Designing a minibinder against a bacterial DUF465 protein

The target was a bacterial protein containing a DUF465 domain, and the sequence used may represent only one domain of it. The site was mostly helical, with hydrophobic side chains near the N-terminus, an acidic stretch around a tryptophan, and several arginines farther along the chain.

Target sequence: MSADLINIDSIMGQNHDLQHEFPEFSELIDRLWETDENFAHLADDYTRLNREVIRIEKGVEPRDNQYCEDVKKKRLLHKDRIYAVLISN

Starting binder, 66 residues: SIKEKIRKEFKDKGLSEREINRYIRGLRLIAIYIETEEEAEEFLKKYPQLKKYLKDWEEFKKEILS

Computed backbone of the complex, before any changes:
Amino acid sequence: MSADLINIDSIMGQNHDLQHEFPEFSELIDRLWETDENFAHLADDYTRLNREVIRIEKGVEPRDNQYCEDVKKKRLLHKDRIYAVLISN
Amino acid sequence: SIKEKIRKEFKDKGLSEREINRYIRGLRLIAIYIETEEEAEEFLKKYPQLKKYLKDWEEFKKEILS
Repeated sequence: MSADLINIDSIMGQNHDLQHEFPEFSELIDRLWETDENFAHLADDYTRLNREVIRIEKGVEPRDNQYCEDVKKKRLLHKDRIYAVLISN
Repeated sequence: SIKEKIRKEFKDKGLSEREINRYIRGLRLIAIYIETEEEAEEFLKKYPQLKKYLKDWEEFKKEILS
């Protein structure tokens, strides 16, 4: 079974936007993402928002400045909430 | 749902709740990072065991992210 599983650790190590943001909390982030559903939801949402910002900035999806700023504000709110959880652990 | 089917199958095979959660977290991240049907097809070539859960990439993304 585990040999047939997706190489989850490889994927998570390559594409963990959140762990690049908080490298000092990398181990805690992994643990909470696996064990705390509320944190996992928050971290998934941050990752989705960050990928959207990257797409807009690469020019793949042209958007006006107001839309781009709204997505960045939402990303920042998620980042701040994640940080609050991390420092409380 | 796909998550419930995976949890049951892996529990029956003896995986712990934490191992199952780690697997499902990985699927959610894959659904977030894969942006095109072509990328999805390449992914399924690497992990053909997932084909039994994945009849449609868009349906998969909707169910795993719900």

Every structure and every effect on binding described here was computed, and none was measured. Each candidate was made by mutating the binder in the working design, the best one up to that point, and was compared with it. At the start, the binder's second helix supplied most of the contacts, running from Arg18 at target Glu34 to Tyr33 at target Thr47 and Arg51.

Arg18Gln + Arg28His was predicted to be harmful. Both arginines lay on the second helix, where Arg18 had formed a salt bridge with target Glu34 and Arg28 with target Asp44. The mutant could not be placed reliably on the target. Losing two positive charges opposite an acidic surface was a plausible cause, although the two effects could not be separated.

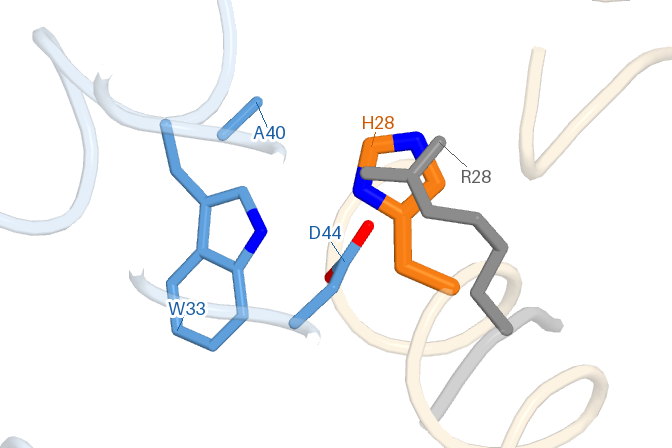
Arg28His near target Trp33, Ala40 and Asp44, with the old side chain in gray, the new one in orange and target residues in blue. These views use one predicted model apiece and draw its polar contacts as dashes; some don't hold up in repeat predictions, and the text doesn't count them.

Tyr23Asp + Arg28Glu ranked worse. On the same helix, Tyr23 had rested against target Ile6 while Arg28 paired with target Asp44, and the model found no dependable arrangement without them. One new carboxylate would have faced a hydrophobic side chain and the other a like charge, so either could have been responsible.

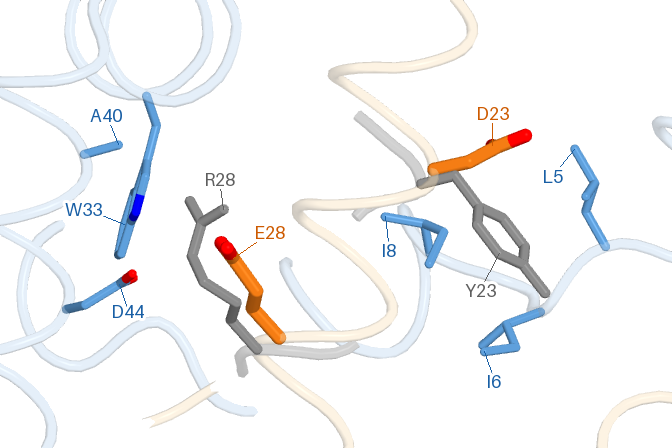
Tyr23Asp + Arg28Glu laid onto the earlier design's pose, with target Leu5, Ile6, Ile8, Trp33, Ala40 and Asp44.

Phe43Tyr was computed to be favorable and became the working design. The phenylalanine, on the third helix, had made no consistent contact with the target, whereas the tyrosine lay against target Ile11. The whole binder also shifted. Lys3 gained a salt bridge to target Glu34, Arg18 and Asn21 moved from that glutamate to target Glu27 and Asp30 respectively, and Phe10 drew away from target Leu5. Tyrosine keeps the aromatic ring and adds a hydroxyl, and the benefit may have come as much from this reseating as from the new contact.

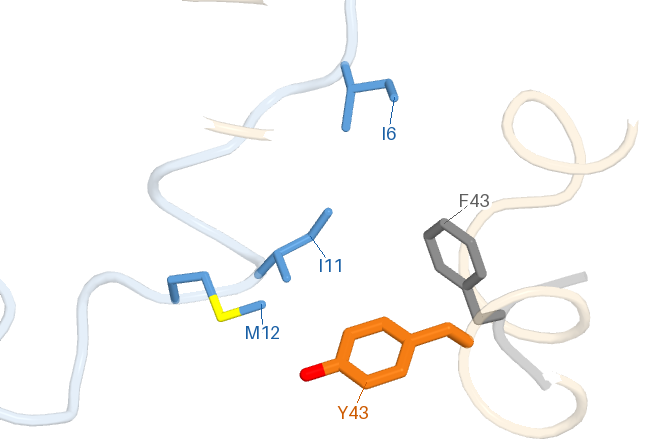
Phe43Tyr beside target Ile6, Ile11 and Met12.

Glu39Gln made the binder less likely to bind, by the model. From the third helix, Glu39 had formed salt bridges with target Arg51 and Arg55, and with glutamine there the binder's position became uncertain. The two side chains are nearly the same size, which suggested that the negative charge was what mattered.

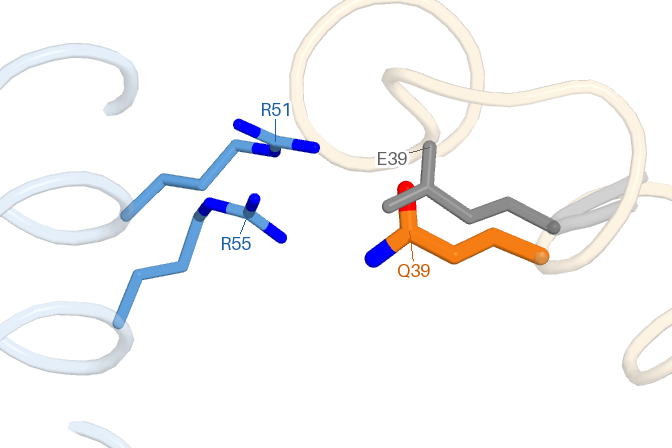
Glu39Gln laid onto the earlier design's pose, with target Arg51 and Arg55.

Arg25Met was computed to be unfavorable. Arg25, midway along the second helix, had touched target Gln19 and Trp33 and formed a salt bridge with target Asp30. Methionine kept the first two contacts but had no charge for the third. Binder Arg22 took over the pairing with Asp30, while Ile24 and Arg28 lost their contacts with target Glu34. The long neutral side chain apparently filled the same space while offering less in return.

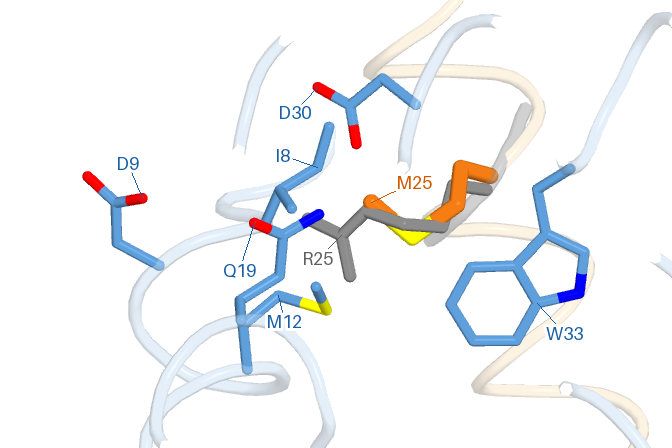
Arg25Met among target Ile8, Asp9, Met12, Gln19, Asp30 and Trp33.

Gly26Leu was predicted to be very harmful. The glycine, also on the second helix, had only grazed target Ile8, and the leucine variant had no well-defined placement. A glycine on a helix face lets a partner approach closely, so the added bulk probably obstructed the fit.

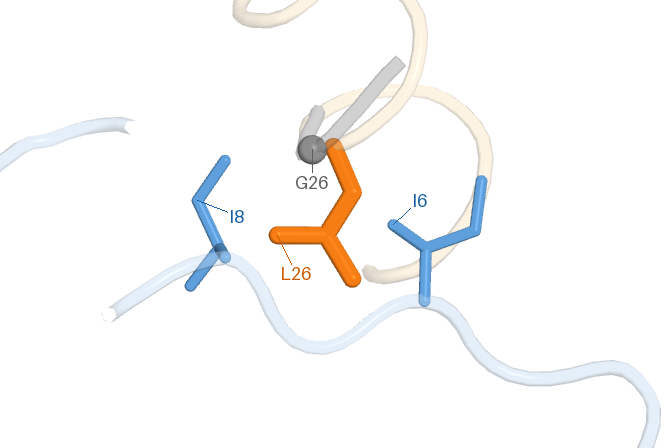
Gly26Leu next to target Ile6 and Ile8.

Asn21Ala ranked worse. Alanine still touched target Asp30 from the second helix, as asparagine had, but binder Lys3 and Arg28 both lost their salt bridges to target Glu34. The local contact did not explain the result, and the cost may have lain in those more distant losses.

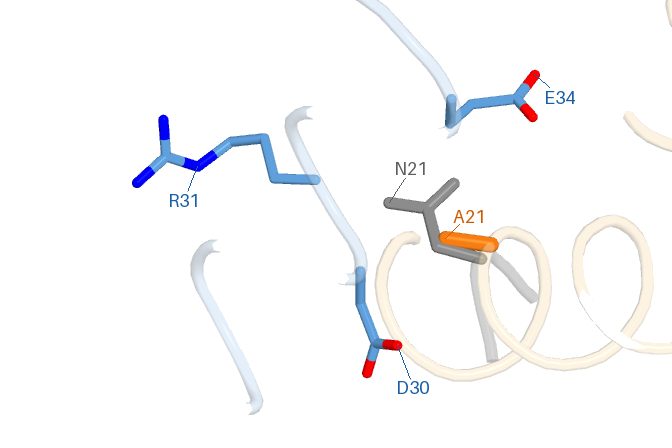
Asn21Ala near target Asp30, Arg31 and Glu34.

Asn21Glu + Arg25Ser was predicted to be harmless but brought no gain, and the working design was retained. Glu21 only brushed target Asp30 and Arg31. Ser25 gave up the arginine's contacts with target Gln19 and Trp33 and replaced its salt bridge to Asp30 with a hydrogen bond. Elsewhere, binder Arg18 paired with Asp30 and Tyr33 gained a hydrogen bond to target Asn50, while Arg28 lost target Glu34 and Leu29 lost target Met12. The gains and losses seemed to cancel, showing that arginine at position 25 was dispensable in this combination.

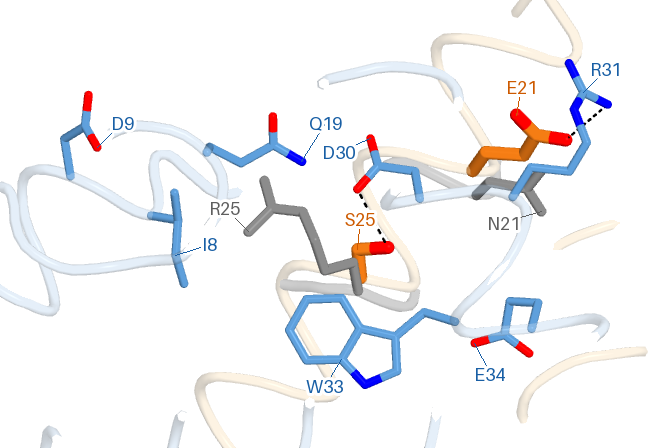
Asn21Glu + Arg25Ser with target Ile8, Asp9, Gln19, Asp30, Arg31, Trp33 and Glu34.

With Arg25Tyr, the binder was less likely to bind, by the model. Tyrosine preserved the contacts with target Gln19 and Trp33 and added a hydrogen bond to target Asp17, but the salt bridge to target Asp30 disappeared, as did the one between binder Glu39 and target Arg55. As with methionine, a large uncharged side chain seemed a poor trade at this position.

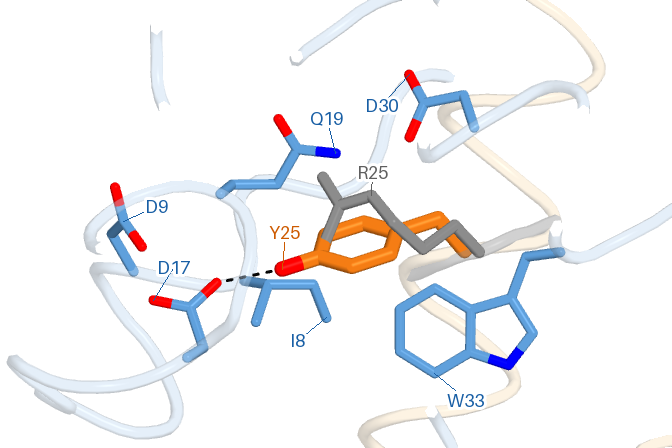
Arg25Tyr among target Ile8, Asp9, Asp17, Gln19, Asp30 and Trp33.

Ile32Lys was computed to be strongly unfavorable. Near the end of the second helix, Ile32 had nestled against target Asp44, Thr47 and Arg48, and the lysine variant could not be positioned with confidence. Although an aspartate was close by, the spot probably called for compact nonpolar packing, and Arg48 could have repelled the new charge.

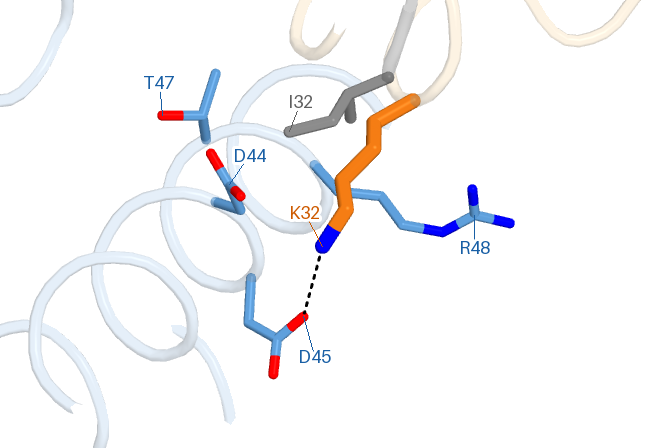
Ile32Lys against target Asp44, Asp45, Thr47 and Arg48.

Phe10Tyr + Glu39Ala ranked worse. On the first helix, Tyr10 made firmer contact with target Leu5 than phenylalanine had, but Ala39 kept neither of the glutamate's salt bridges to target Arg51 and Arg55. The binder shifted, bringing Asn21 and Arg22 to target Glu34 and breaking the Lys3 salt bridge there. The result agreed with Glu39Gln, though the tyrosine's share remained unknown.

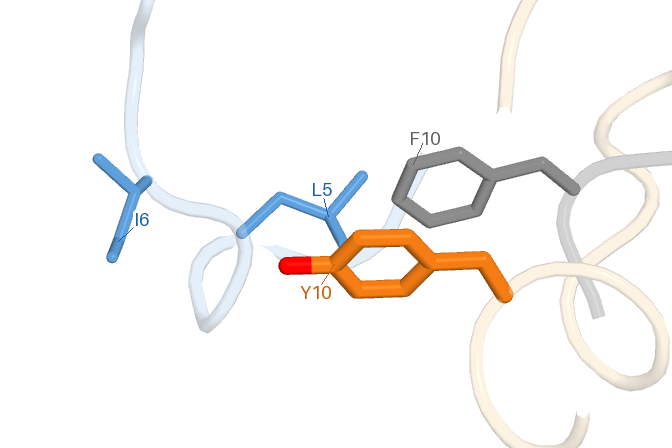
Phe10Tyr beside target Leu5 and Ile6.

Lys3Tyr + Arg25His was predicted to be highly harmful. Lys3, on the first helix, had paired with target Glu34, and Arg25 with target Asp30. With rings in place of both, no reliable complex emerged. Histidine is mostly uncharged at neutral pH, so the pair probably removed two attractions to the acidic patch at once.

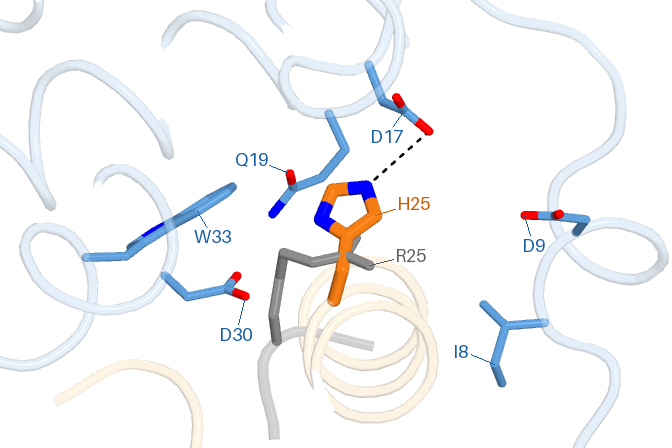
Arg25His among target Ile8, Asp9, Asp17, Gln19, Asp30 and Trp33.

Arg25Ala + Tyr47Val ranked far better, and both mutations were carried forward. Ala25 sat against target Asp30, without the arginine's salt bridge or its reach to target Gln19 and Trp33. Val47, in the loop after the third helix, made no consistent contact, where tyrosine had touched target Ile11. Binder Arg22 gained a salt bridge to Asp30 and a hydrogen bond to target Ser26, and Leu29 reached target Asp17. Arg22 had made those same moves with Arg25Met, so they alone could not account for the gain. Trimming two large side chains may have let the surfaces settle together, but neither mutation was tested alone.

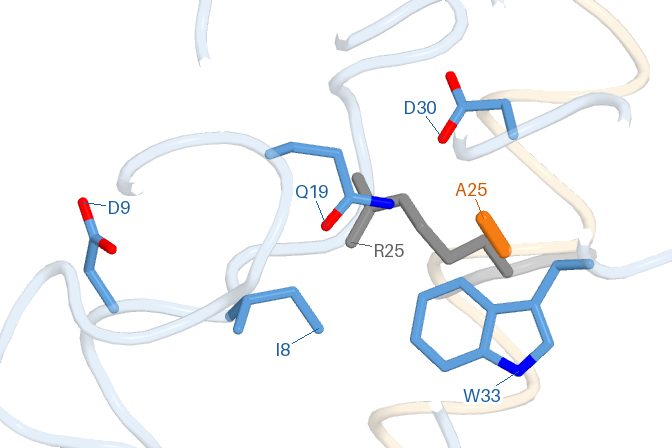
Arg25Ala with target Ile8, Asp9, Gln19, Asp30 and Trp33.

Leu15Val + Arg28Tyr left the binder much less likely to bind, by the model, and its placement was unresolved. Leu15, in the loop before the second helix, had only skimmed target Met1. Arg28 had lain against target Trp33 while forming salt bridges with target Glu34 and Asp44, which tyrosine cannot do. The arginine was therefore the likelier loss, although valine could also have disturbed the loop.

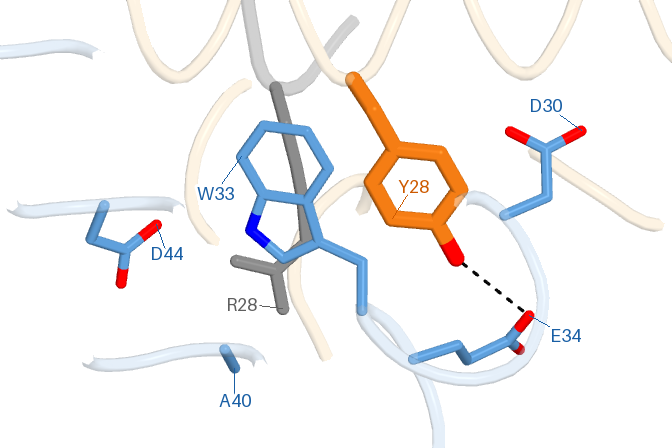
Arg28Tyr near target Asp30, Trp33, Glu34, Ala40 and Asp44.

Gly26Ile ranked far worse. Isoleucine made full contact with target Ile8, which glycine had hardly reached, but binder Arg22, Ala25 and Leu29 lost their contacts with target Ser26, Asp30 and Asp17, respectively. Together with Gly26Leu, this suggested that bulk here wedged the helix away from the target, costing more than one hydrophobic contact could repay.

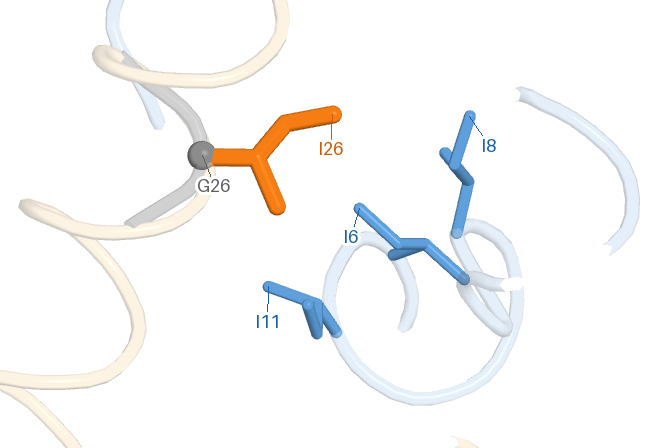
Gly26Ile next to target Ile6, Ile8 and Ile11.

Leu29Ile was predicted to be helpful and joined the working design. Leucine, on the second helix, had touched target Asp17, Trp33 and Thr47. Isoleucine kept Trp33 and exchanged the two polar neighbors for target Met12. Branching closer to the backbone appeared to direct the same hydrophobic volume toward better-matched partners.

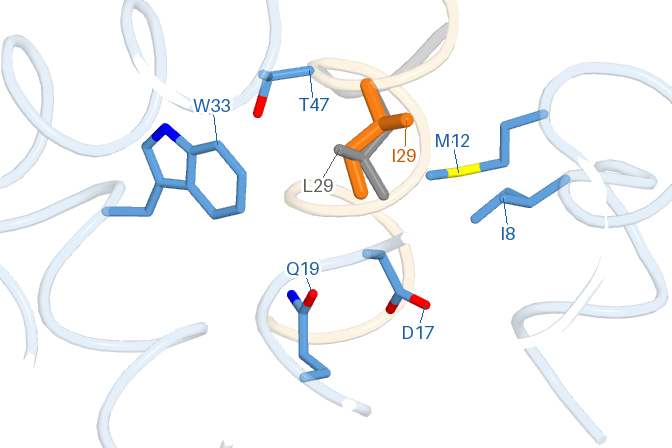
Leu29Ile among target Ile8, Met12, Asp17, Gln19, Trp33 and Thr47.

Tyr33Phe was computed to be neutral and was not kept. At the end of the second helix, phenylalanine preserved the ring's contacts with target Ile11, Met12, Thr47, Arg51 and Ile54, along with the hydrogen bond from the binder's backbone to Arg51. It lost the hydrogen bonds to target Asn50 and the Arg51 backbone, while binder Arg18 gained a salt bridge to target Glu27. The ring seemed to matter more than its hydroxyl.

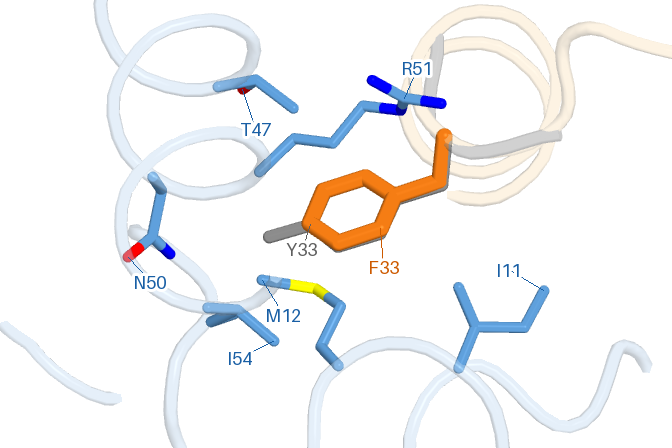
Tyr33Phe with target Ile11, Met12, Thr47, Asn50, Arg51 and Ile54.

The best design overall carried Arg25Ala + Leu29Ile + Phe43Tyr + Tyr47Val. It ranked far better than the start, and its interface was predicted with confidence. In that model, Tyr43 touched target Ile6 and Ile11 and hydrogen-bonded to the Ile6 backbone, and Val47 also reached Ile6.

Final sequence: SIKEKIRKEFKDKGLSEREINRYIAGLRIIAIYIETEEEAEEYLKKVPQLKKYLKDWEEFKKEILS

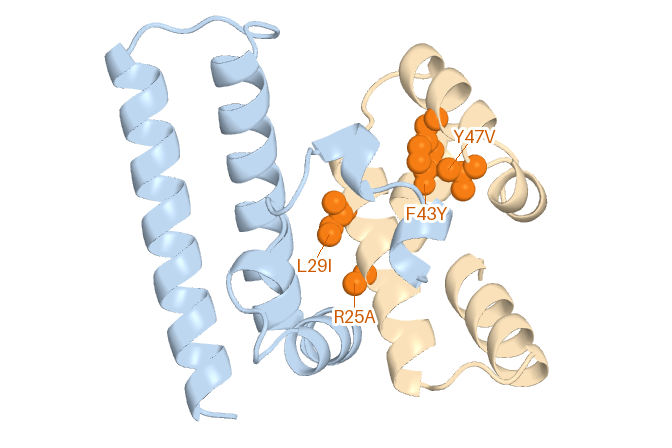
The whole final complex, with the target in pale blue, the binder in pale orange and the side chains that differ from the start as orange spheres.

The predictions favored a binder whose second helix fitted closely and presented nonpolar side chains: isoleucine at 29 against target Met12 and Trp33, isoleucine at 32 against target Thr47 and its neighbors, and an aromatic ring at 33 between target Ile11, Met12, Arg51 and Ile54. The target's N-terminal isoleucines were covered by binder Tyr23, Leu27, Ile30 and Tyr43, with tyrosine preferred over phenylalanine at 43. Glycine was favored at 26, and alanine at 25 did best in combination with valine at 47.

Around that core, the predictions favored complementary charges, with binder Lys3, Arg22 and Arg28 facing target Asp30, Glu34 and Asp44. Every candidate that replaced Arg28 ranked worse, though each carried a second mutation. Acidic residues suited the target's arginines: Glu35 paired with Arg51 in the final model, and Glu39 was best left charged even though it made no steady contact there. The changes to avoid, by the model, were bulk at 26, large uncharged side chains at 25, lysine at 32, alanine at 21, and loss of the charges facing the target's acidic and basic patches.